Antibody Fv designs against the DUF2283 domain-containing protein from Pseudomonadota

Target sequence: MNQTYDSSTDSLYLEVRPLPSRRTGEVEEDVFLDLGEDGDPFGYDIKHASEKTELVQRFMRECDHQARSPCAE

Starting heavy (HC) and light (LC) chains, each numbered sequentially: VH: QVQLQQSGPGLVKPSQTLSLTCGISGDSITSSGVTWNWLRQSPSRGLEWLGRTHSSPSLTNDYAVSMKSRITINPDTSRNQFSLQLNSVTPEDTAVYYCARKAVPEDGSGPAPFDVWGRGTLVTVSS VL: QSVLTQPPSASGTPGQRVTISCSGSSSNIEMAGVNWYQQVPGKPPKLLIYYNKRRSSGVSDRFSGSKSGTSASLAISGLQSEDEADYYCEAFGVFLGESVFGGGTKLTVL

The two are predicted to dock like this:
């Protein structure tokens, strides 16, 4: 999983899979879901990311226990 | 209207290969935005996803970690169908097996749900 | 030992409103949403609700869904005898790469 942070916009992108994506869902305010061509989650675009640290932390904690691919650190 | 038609034997002996086929009408196995899935249901384990095939952008098969060593799913584009083979079965593999389409909703909202299901095939693994 | 947790049973009388809960985690219900299926005995599951609250085509508006954090709920208002069925929640496990299901809830209409 790749993480990309843009400090100029306070935006965090979490890329869960390397596949092409399509924006299609909203998890909650400022947290957007992108789908791959298979219709499953591909990545998450998190706006105002400094205000979402608890969400990101609990999500990332599960990556270390479940992921098929290495989690970023 | 999309329909899934399952076929295959309902009784399999231990150590043999379970083999099922799912025919598709009203849609194409190569359609984008869809995946073609096998699942099973038993009283002890409930509903379990087994694996899938999809062809866009390229042919890809994904299998549940628990089944990976024994399962094969094969698409057949000329017959518009896909198959399940599960090797080395034991009585714990006794279940109703379903094929199902997982498709992005028309309103484009959220991950693809299982929107069309076959009728199910009871497969009993017994001597 | 389903990945998602549902009560094994629920009941109500005709006309009542009943709810069925589903408990998951951040990597499934919270971040990927939840789907709900109805299974009448002897039939395959049928999609009722997708992406938390959206009704599938042809599903009565008596069925509604909601999600809060890692938990979800299916509500059935104006309970009818034909609502007697098993109900399953399902979500994609983002890190597992697999769909995961609840254990099902058997709804009895008294």
């Amino acid at each position: 999983m790749n993480q990309t942070y843009d400090s100029s916009t306070d935006s965090l992108y979490l890329e869960v899979r390397p596949l092409p994506s399509r924006r299609t869902g909203e998890v909650e305010e400022d947290v957007f879901l992108d789908l791959g061509e298979d219709g499953d989650p591909f990545g998450y675009d998190i706006k105002h990311a400094s205000e979402k640290t608890e969400l990101v932390q609990r999500f990332m904690r599960e990556c270390d226990h479940q992921a098929r691919s290495p989690c970023a650190e | 209207q999309v329909q899934l038609q399952q076929s295959g034997p309902g009784l399999v002996k231990p150590s043999q290969t379970l083999s099922l086929t799912c025919g598709i009408s009203g849609d194409s196995i190569t359609s984008s935005g869809v995946t073609w899935n096998w699942l099973r249901q038993s009283p002890s384990r409930g509903l379990e996803w087994l694996g899938r095939t999809h062809s866009s952008p390229s042919l890809t098969n994904d299998y549940a970690v628990s089944m990976k060593s024994r399962i094969t799913i094969n698409p057949d584009t000329s017959r518009n169908q896909f198959s399940l083979q599960l090797n080395s079965v034991t009585p714990e593999d006794t279940a109703v097996y379903y094929c199902a389409r997982k498709a992005v909703p028309e309103d484009g909202s959220g991950p693809a749900p299982f929107d069309v299901w076959g009728r199910g095939t009871l497969v009993t693994v017994s001597s | 030992q389903s990945v998602l947790t549902q009560p094994p049973s629920a009941s109500g009388t005709p006309g009542q409103r009943v709810t069925i809960s589903c408990s998951g985690s951040s990597s499934n219900i919270e971040m990927a949403g939840v789907n709900w299926y109805q299974q009448v005995p002897g039939k395959p599951p049928k999609l009722l609700i997708y992406y938390n609250k959206r009704r599938s085509s042809g599903v009565s508006d008596r069925f509604s869904g909601s999600k809060s954090g890692t938990s979800a709920s299916l509500a059935i208002s104006g309970l009818q005898s034909e609502d007697e069925a098993d109900y399953y929640c399902e979500a994609f496990g983002v890190f597992l790469g697999e769909s995961v299901f609840g254990g099902g809830t058997k709804l009895t209409v008294l």

All structures here were computed, and every outcome was judged from those predicted interfaces, not measured.

The first mutant, LC E30F in CDR-L1, ranked worse than the starting design. The glutamate had formed a salt bridge with target R58, despite lying near the like-charged E28. Phenylalanine packed against target V27, E28, L55 and F59, but the bridge went, as did the backbone hydrogen bond from LC M31 to target Y44. The added packing apparently did not repay those losses.

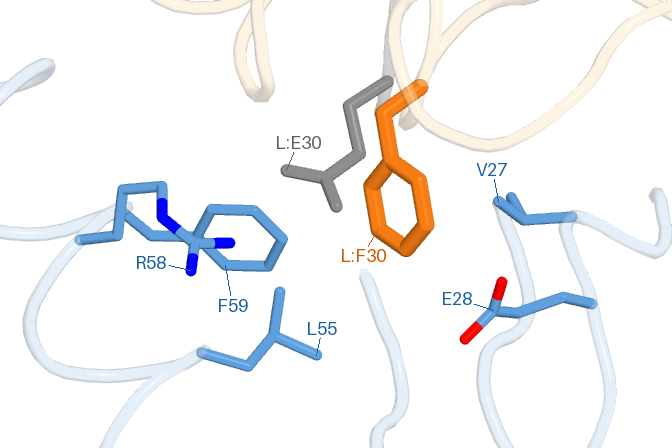
LC E30F near target V27, E28, L55, R58 and F59, with the old side chain gray, the new one orange and the target blue. The close-ups each come from a single predicted structure, whose polar contacts are dashed; only those that persist from model to model count as bonds in the text.

LC F92K with LC L96D, both in CDR-L3, sharply decreased predicted affinity. F92 had rested on target D40 and P41; lysine formed a salt bridge with D40 but left P41. L96 had only grazed target Q66, and aspartate found no steady partner. Losing hydrophobic surface may have outweighed the new charge pair, though neither mutation was tried alone.

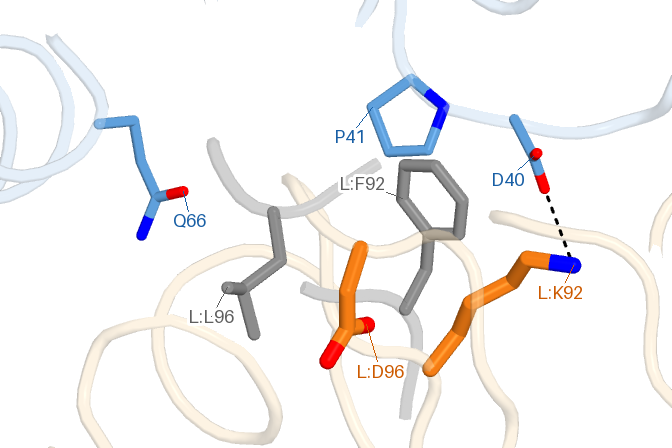
LC F92K and L96D with target D40, P41 and Q66.

HC G110S in CDR-H3 outperformed the starting design in silico and became the incumbent. Serine, like glycine, only brushed target L35. Elsewhere, LC F95 gained packing on target V16 and HC P111 lost it on P41. These shifts did not clearly explain the gain, but serine may have steadied the loop by restricting its backbone.

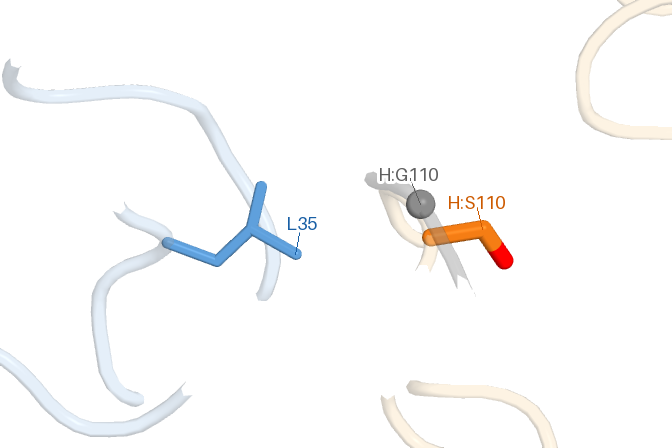
HC G110S beside target L35.

The CDR-H1 pair HC S32G and HC G33N was predicted to be helpful, and both mutations were carried forward. Glycine gave up the serine's packing on target E37, while position 33 stayed at the fringe of that residue. The contacts offered no reason for the improvement, and neither mutation could be credited separately.

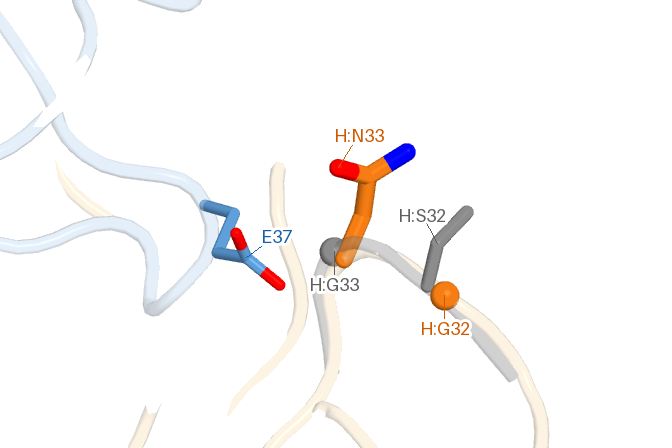
HC S32G and G33N beside target E37.

Restoring the CDR-H3 glycine with HC S110G decreased predicted affinity. Glycine made a backbone hydrogen bond to target T24 and HC P111 regained P41, while HC V65 lost its packing on target R68. Serine had now been favored in both backgrounds despite hardly touching the target, consistent with an effect on loop shape.

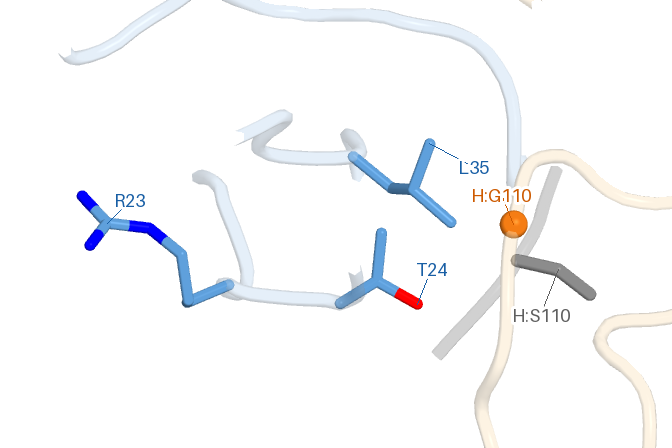
HC S110G with target R23, T24 and L35.

HC S58G in CDR-H2 ranked worse than the incumbent. The serine had made only glancing contact with target E37, and glycine made no lasting one. Across the interface, LC V94 came off target V16. Extra loop flexibility was a possible cause, since so little was lost at the site itself.

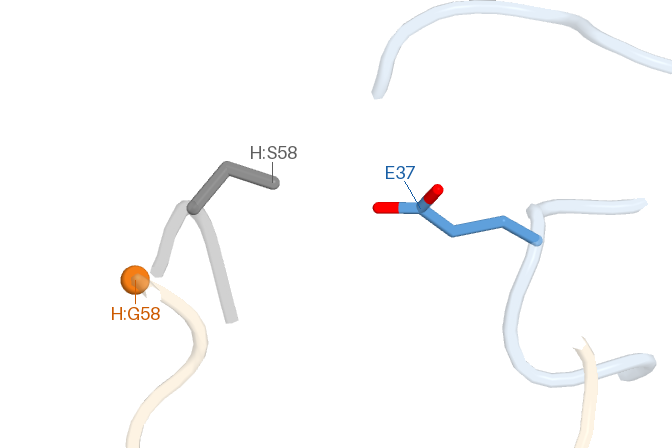
HC S58G near target E37.

HC P111L, in CDR-H3, was predicted to be very harmful. Proline had lain against the target's strand residues L33 and L35, whereas leucine kept L35 and shifted toward D40 and P41. Both side chains are hydrophobic, so the proline ring's compact shape and its hold on the backbone probably mattered.

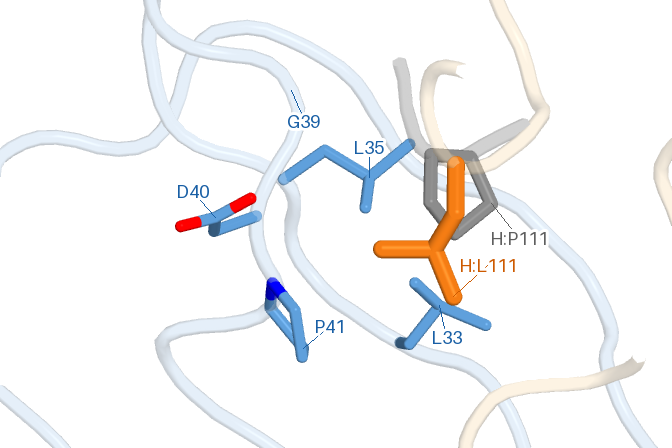
HC P111L among target L33, L35, G39, D40 and P41.

With LC S27R in CDR-L1, predicted affinity fell steeply. Serine had sat against the target helix, packing on F59 and E62 and hydrogen bonding to E62 and Q66. Arginine only skimmed R61, E62 and C63 and formed no salt bridge, and LC S25 also lost its bond to E62. The site seemed to suit a small hydroxyl better than a long, positively charged side chain.

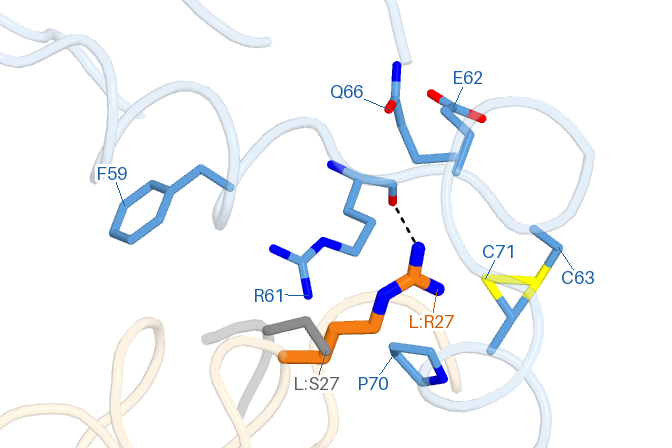
LC S27R near target F59, R61, E62, C63 and Q66.

HC S56R in CDR-H2 together with LC M31R in CDR-L1 ranked far worse. S56 had hydrogen bonded to target E37, and M31 had nestled against Y44, L55 and F59. The mutant could not be placed reliably on the target, so its new contacts were unknown. A charge in the methionine's hydrophobic patch was a plausible problem, but the HC mutation could also have been responsible.

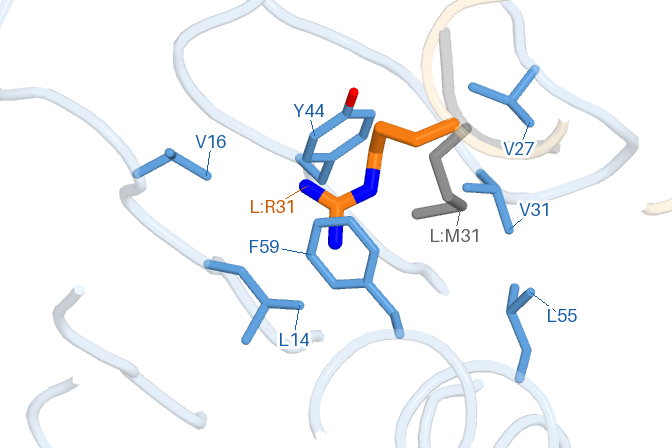
LC M31R, overlaid on the earlier design's pose, among target residues including Y44, L55 and F59.

LC E30I in CDR-L1 plus LC F92Y in CDR-L3 underperformed badly in silico. Isoleucine packed on target F59 but gave up L55 and the salt bridge to R58, while tyrosine kept the phenylalanine's contacts with D40 and P41. LC S27 and V94 came off F59, and LC M31 off L55. As with E30F, the missing bridge was a likely contributor, although the tyrosine could not be ruled out.

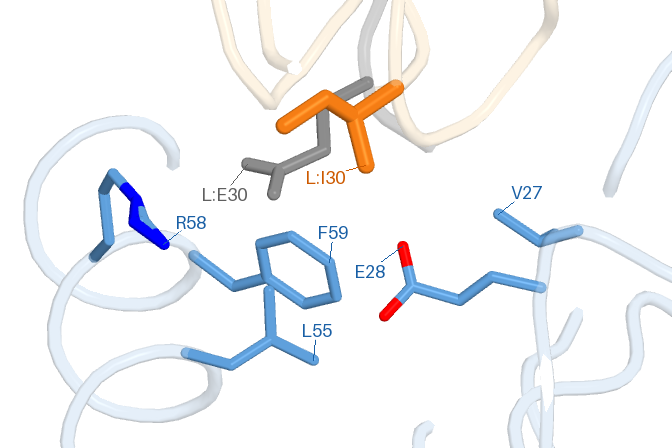
LC E30I near target V27, E28, L55, R58 and F59.

Combining HC V104E and HC S109N in CDR-H3 greatly decreased predicted affinity. Position 104 traded packing on target R23 for a salt bridge with R22 and contact with G39. Position 109, previously loose along the T24 to E26 stretch, settled on T24. Meanwhile LC V94 lost target Y44 and HC V65 lost R68, so the new contacts may have come at the expense of the wider fit.

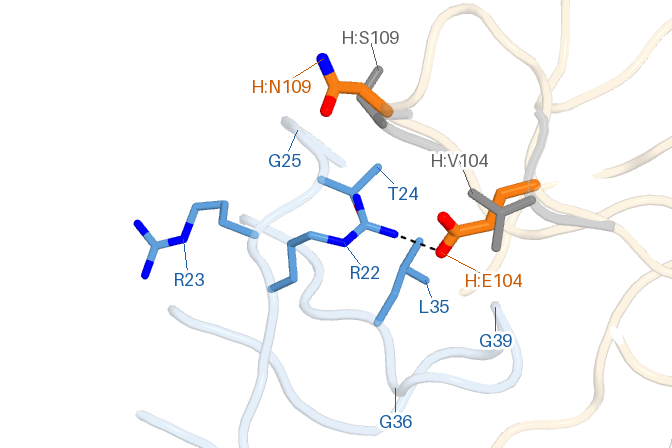
HC V104E and S109N with target R22, R23, T24 and G39.

LC E98I in CDR-L3 ranked far below the incumbent. Glutamate had packed against target R68 and formed a salt bridge with it. Isoleucine held no steady contact, and HC V65 lost R68 as well. This suggested that the negative charge helped hold the arginine where both chains could reach it.

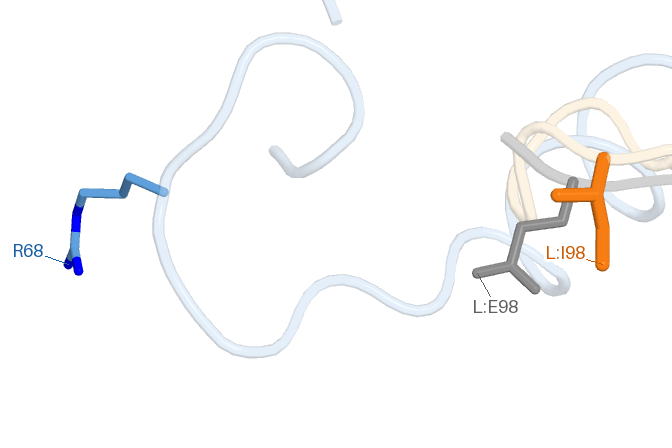
LC E98I beside target R68.

LC S27H in CDR-L1 was predicted to be strongly harmful. Histidine packed on target E62 and hydrogen bonded to the R58 backbone, but the serine's bonds to E62 and Q66 disappeared, along with those from LC S25 and S26 to E62. Like arginine, it was probably too bulky for the close approach this serine cluster needed.

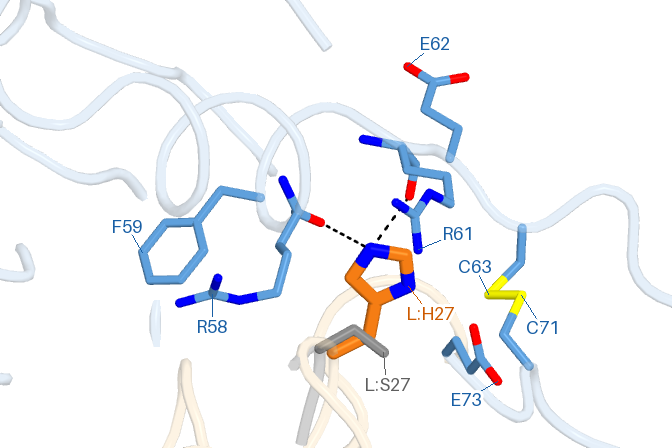
LC S27H near target R58, F59, R61, E62 and C63.

LC L96Y, in CDR-L3, underperformed the incumbent in silico. In the incumbent, the leucine's backbone hydrogen bonded to target R68. Tyrosine instead bonded to D64 and packed on R68 and S69, and LC F95 reached P70 and C71. However, HC R52 lost its salt bridge with target D38, and LC S27 lost F59 and Q66. Accommodating the ring may have pulled the Fv away from those contacts.

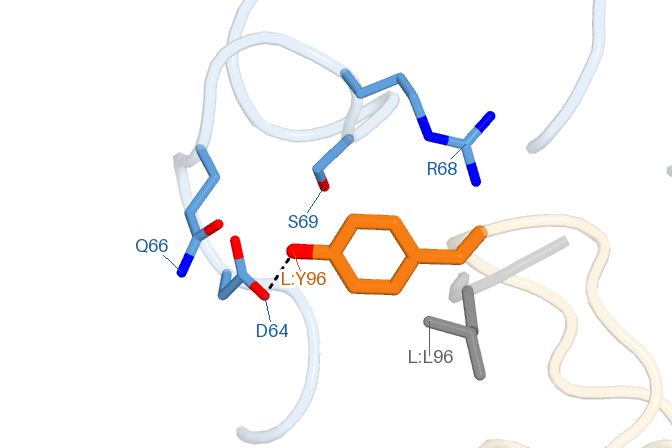
LC L96Y with target D64, Q66, R68 and S69.

LC G97Q in CDR-L3 increased predicted affinity, and this mutant became the incumbent. Glycine had scarcely reached target R68, whereas glutamine hydrogen bonded to R17 and the P41 backbone. Framework residue HC D62 also gained a salt bridge with R17, and HC P111 packed on P41 again. The amide, able to donate and accept hydrogen bonds, appeared to satisfy polar groups that glycine had left unused.

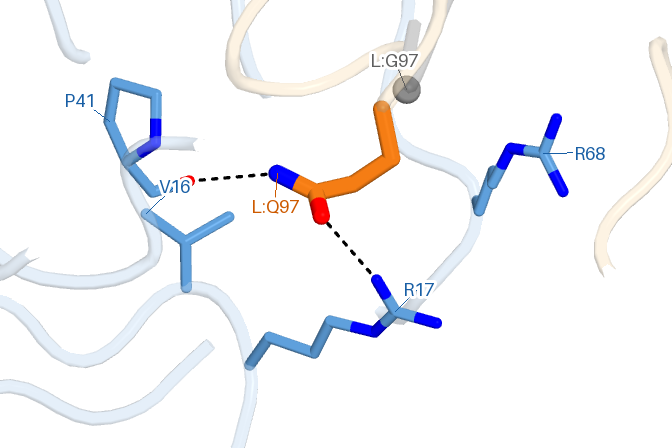
LC G97Q with target V16, R17, P41 and R68.

HC R52H in CDR-H2 with HC S109R in CDR-H3 was predicted to be harmless but no better, and was not kept. Histidine lost the arginine's salt bridges with target D38 and D40, but also removed its like-charge pairing with R17, which may have offset the loss. Position 109 remained only loosely in touch with T24, G25, E26 and L35. The separate effects were unresolved.

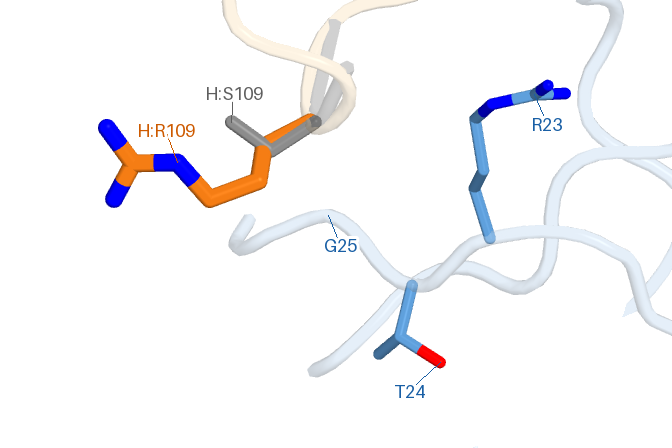
HC S109R near target R23, T24 and G25.

The best design overall carried HC S32G, G33N and G110S and LC G97Q. It ranked far better than the start, and its interface was predicted with confidence.

Final sequences: VH: QVQLQQSGPGLVKPSQTLSLTCGISGDSITSGNVTWNWLRQSPSRGLEWLGRTHSSPSLTNDYAVSMKSRITINPDTSRNQFSLQLNSVTPEDTAVYYCARKAVPEDGSSPAPFDVWGRGTLVTVSS VL: QSVLTQPPSASGTPGQRVTISCSGSSSNIEMAGVNWYQQVPGKPPKLLIYYNKRRSSGVSDRFSGSKSGTSASLAISGLQSEDEADYYCEAFGVFLQESVFGGGTKLTVL

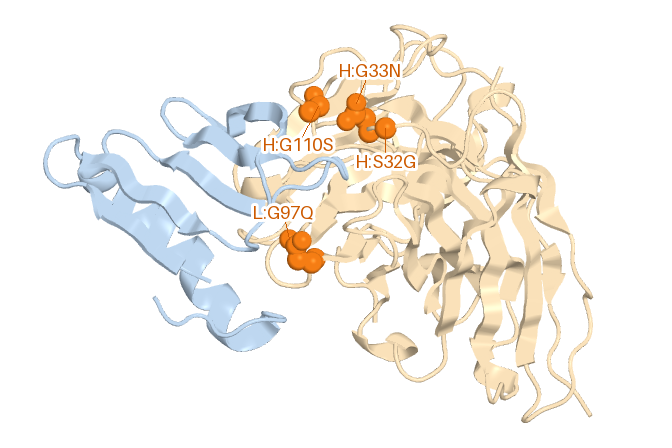
The final complex, with the target pale blue, the binder pale orange and side chains that differ from the start as orange spheres.

Taken together, the predictions favored a small hydroxyl at LC 27 against target E62 and Q66, and acids at LC 30 and 98 to pair with target R58 and R68. They also favored glutamine at LC 97 between target R17 and P41, proline at HC 111 on target L35, and serine over glycine at HC 58 and 110. The final model placed hydrophobic LC M31, V94 and F95 around target F59, and LC F92 on P41. HC R52 and K102 met the target's acidic D38 and D40 loop, although R52 was replaced without net cost in one double mutant.

The predictions disfavored bulk at LC 27, tyrosine at LC 96, leucine at HC 111 and hydrophobic replacements for the two LC glutamates. New salt bridges or extra packing generally did not help when established contacts were lost along the way.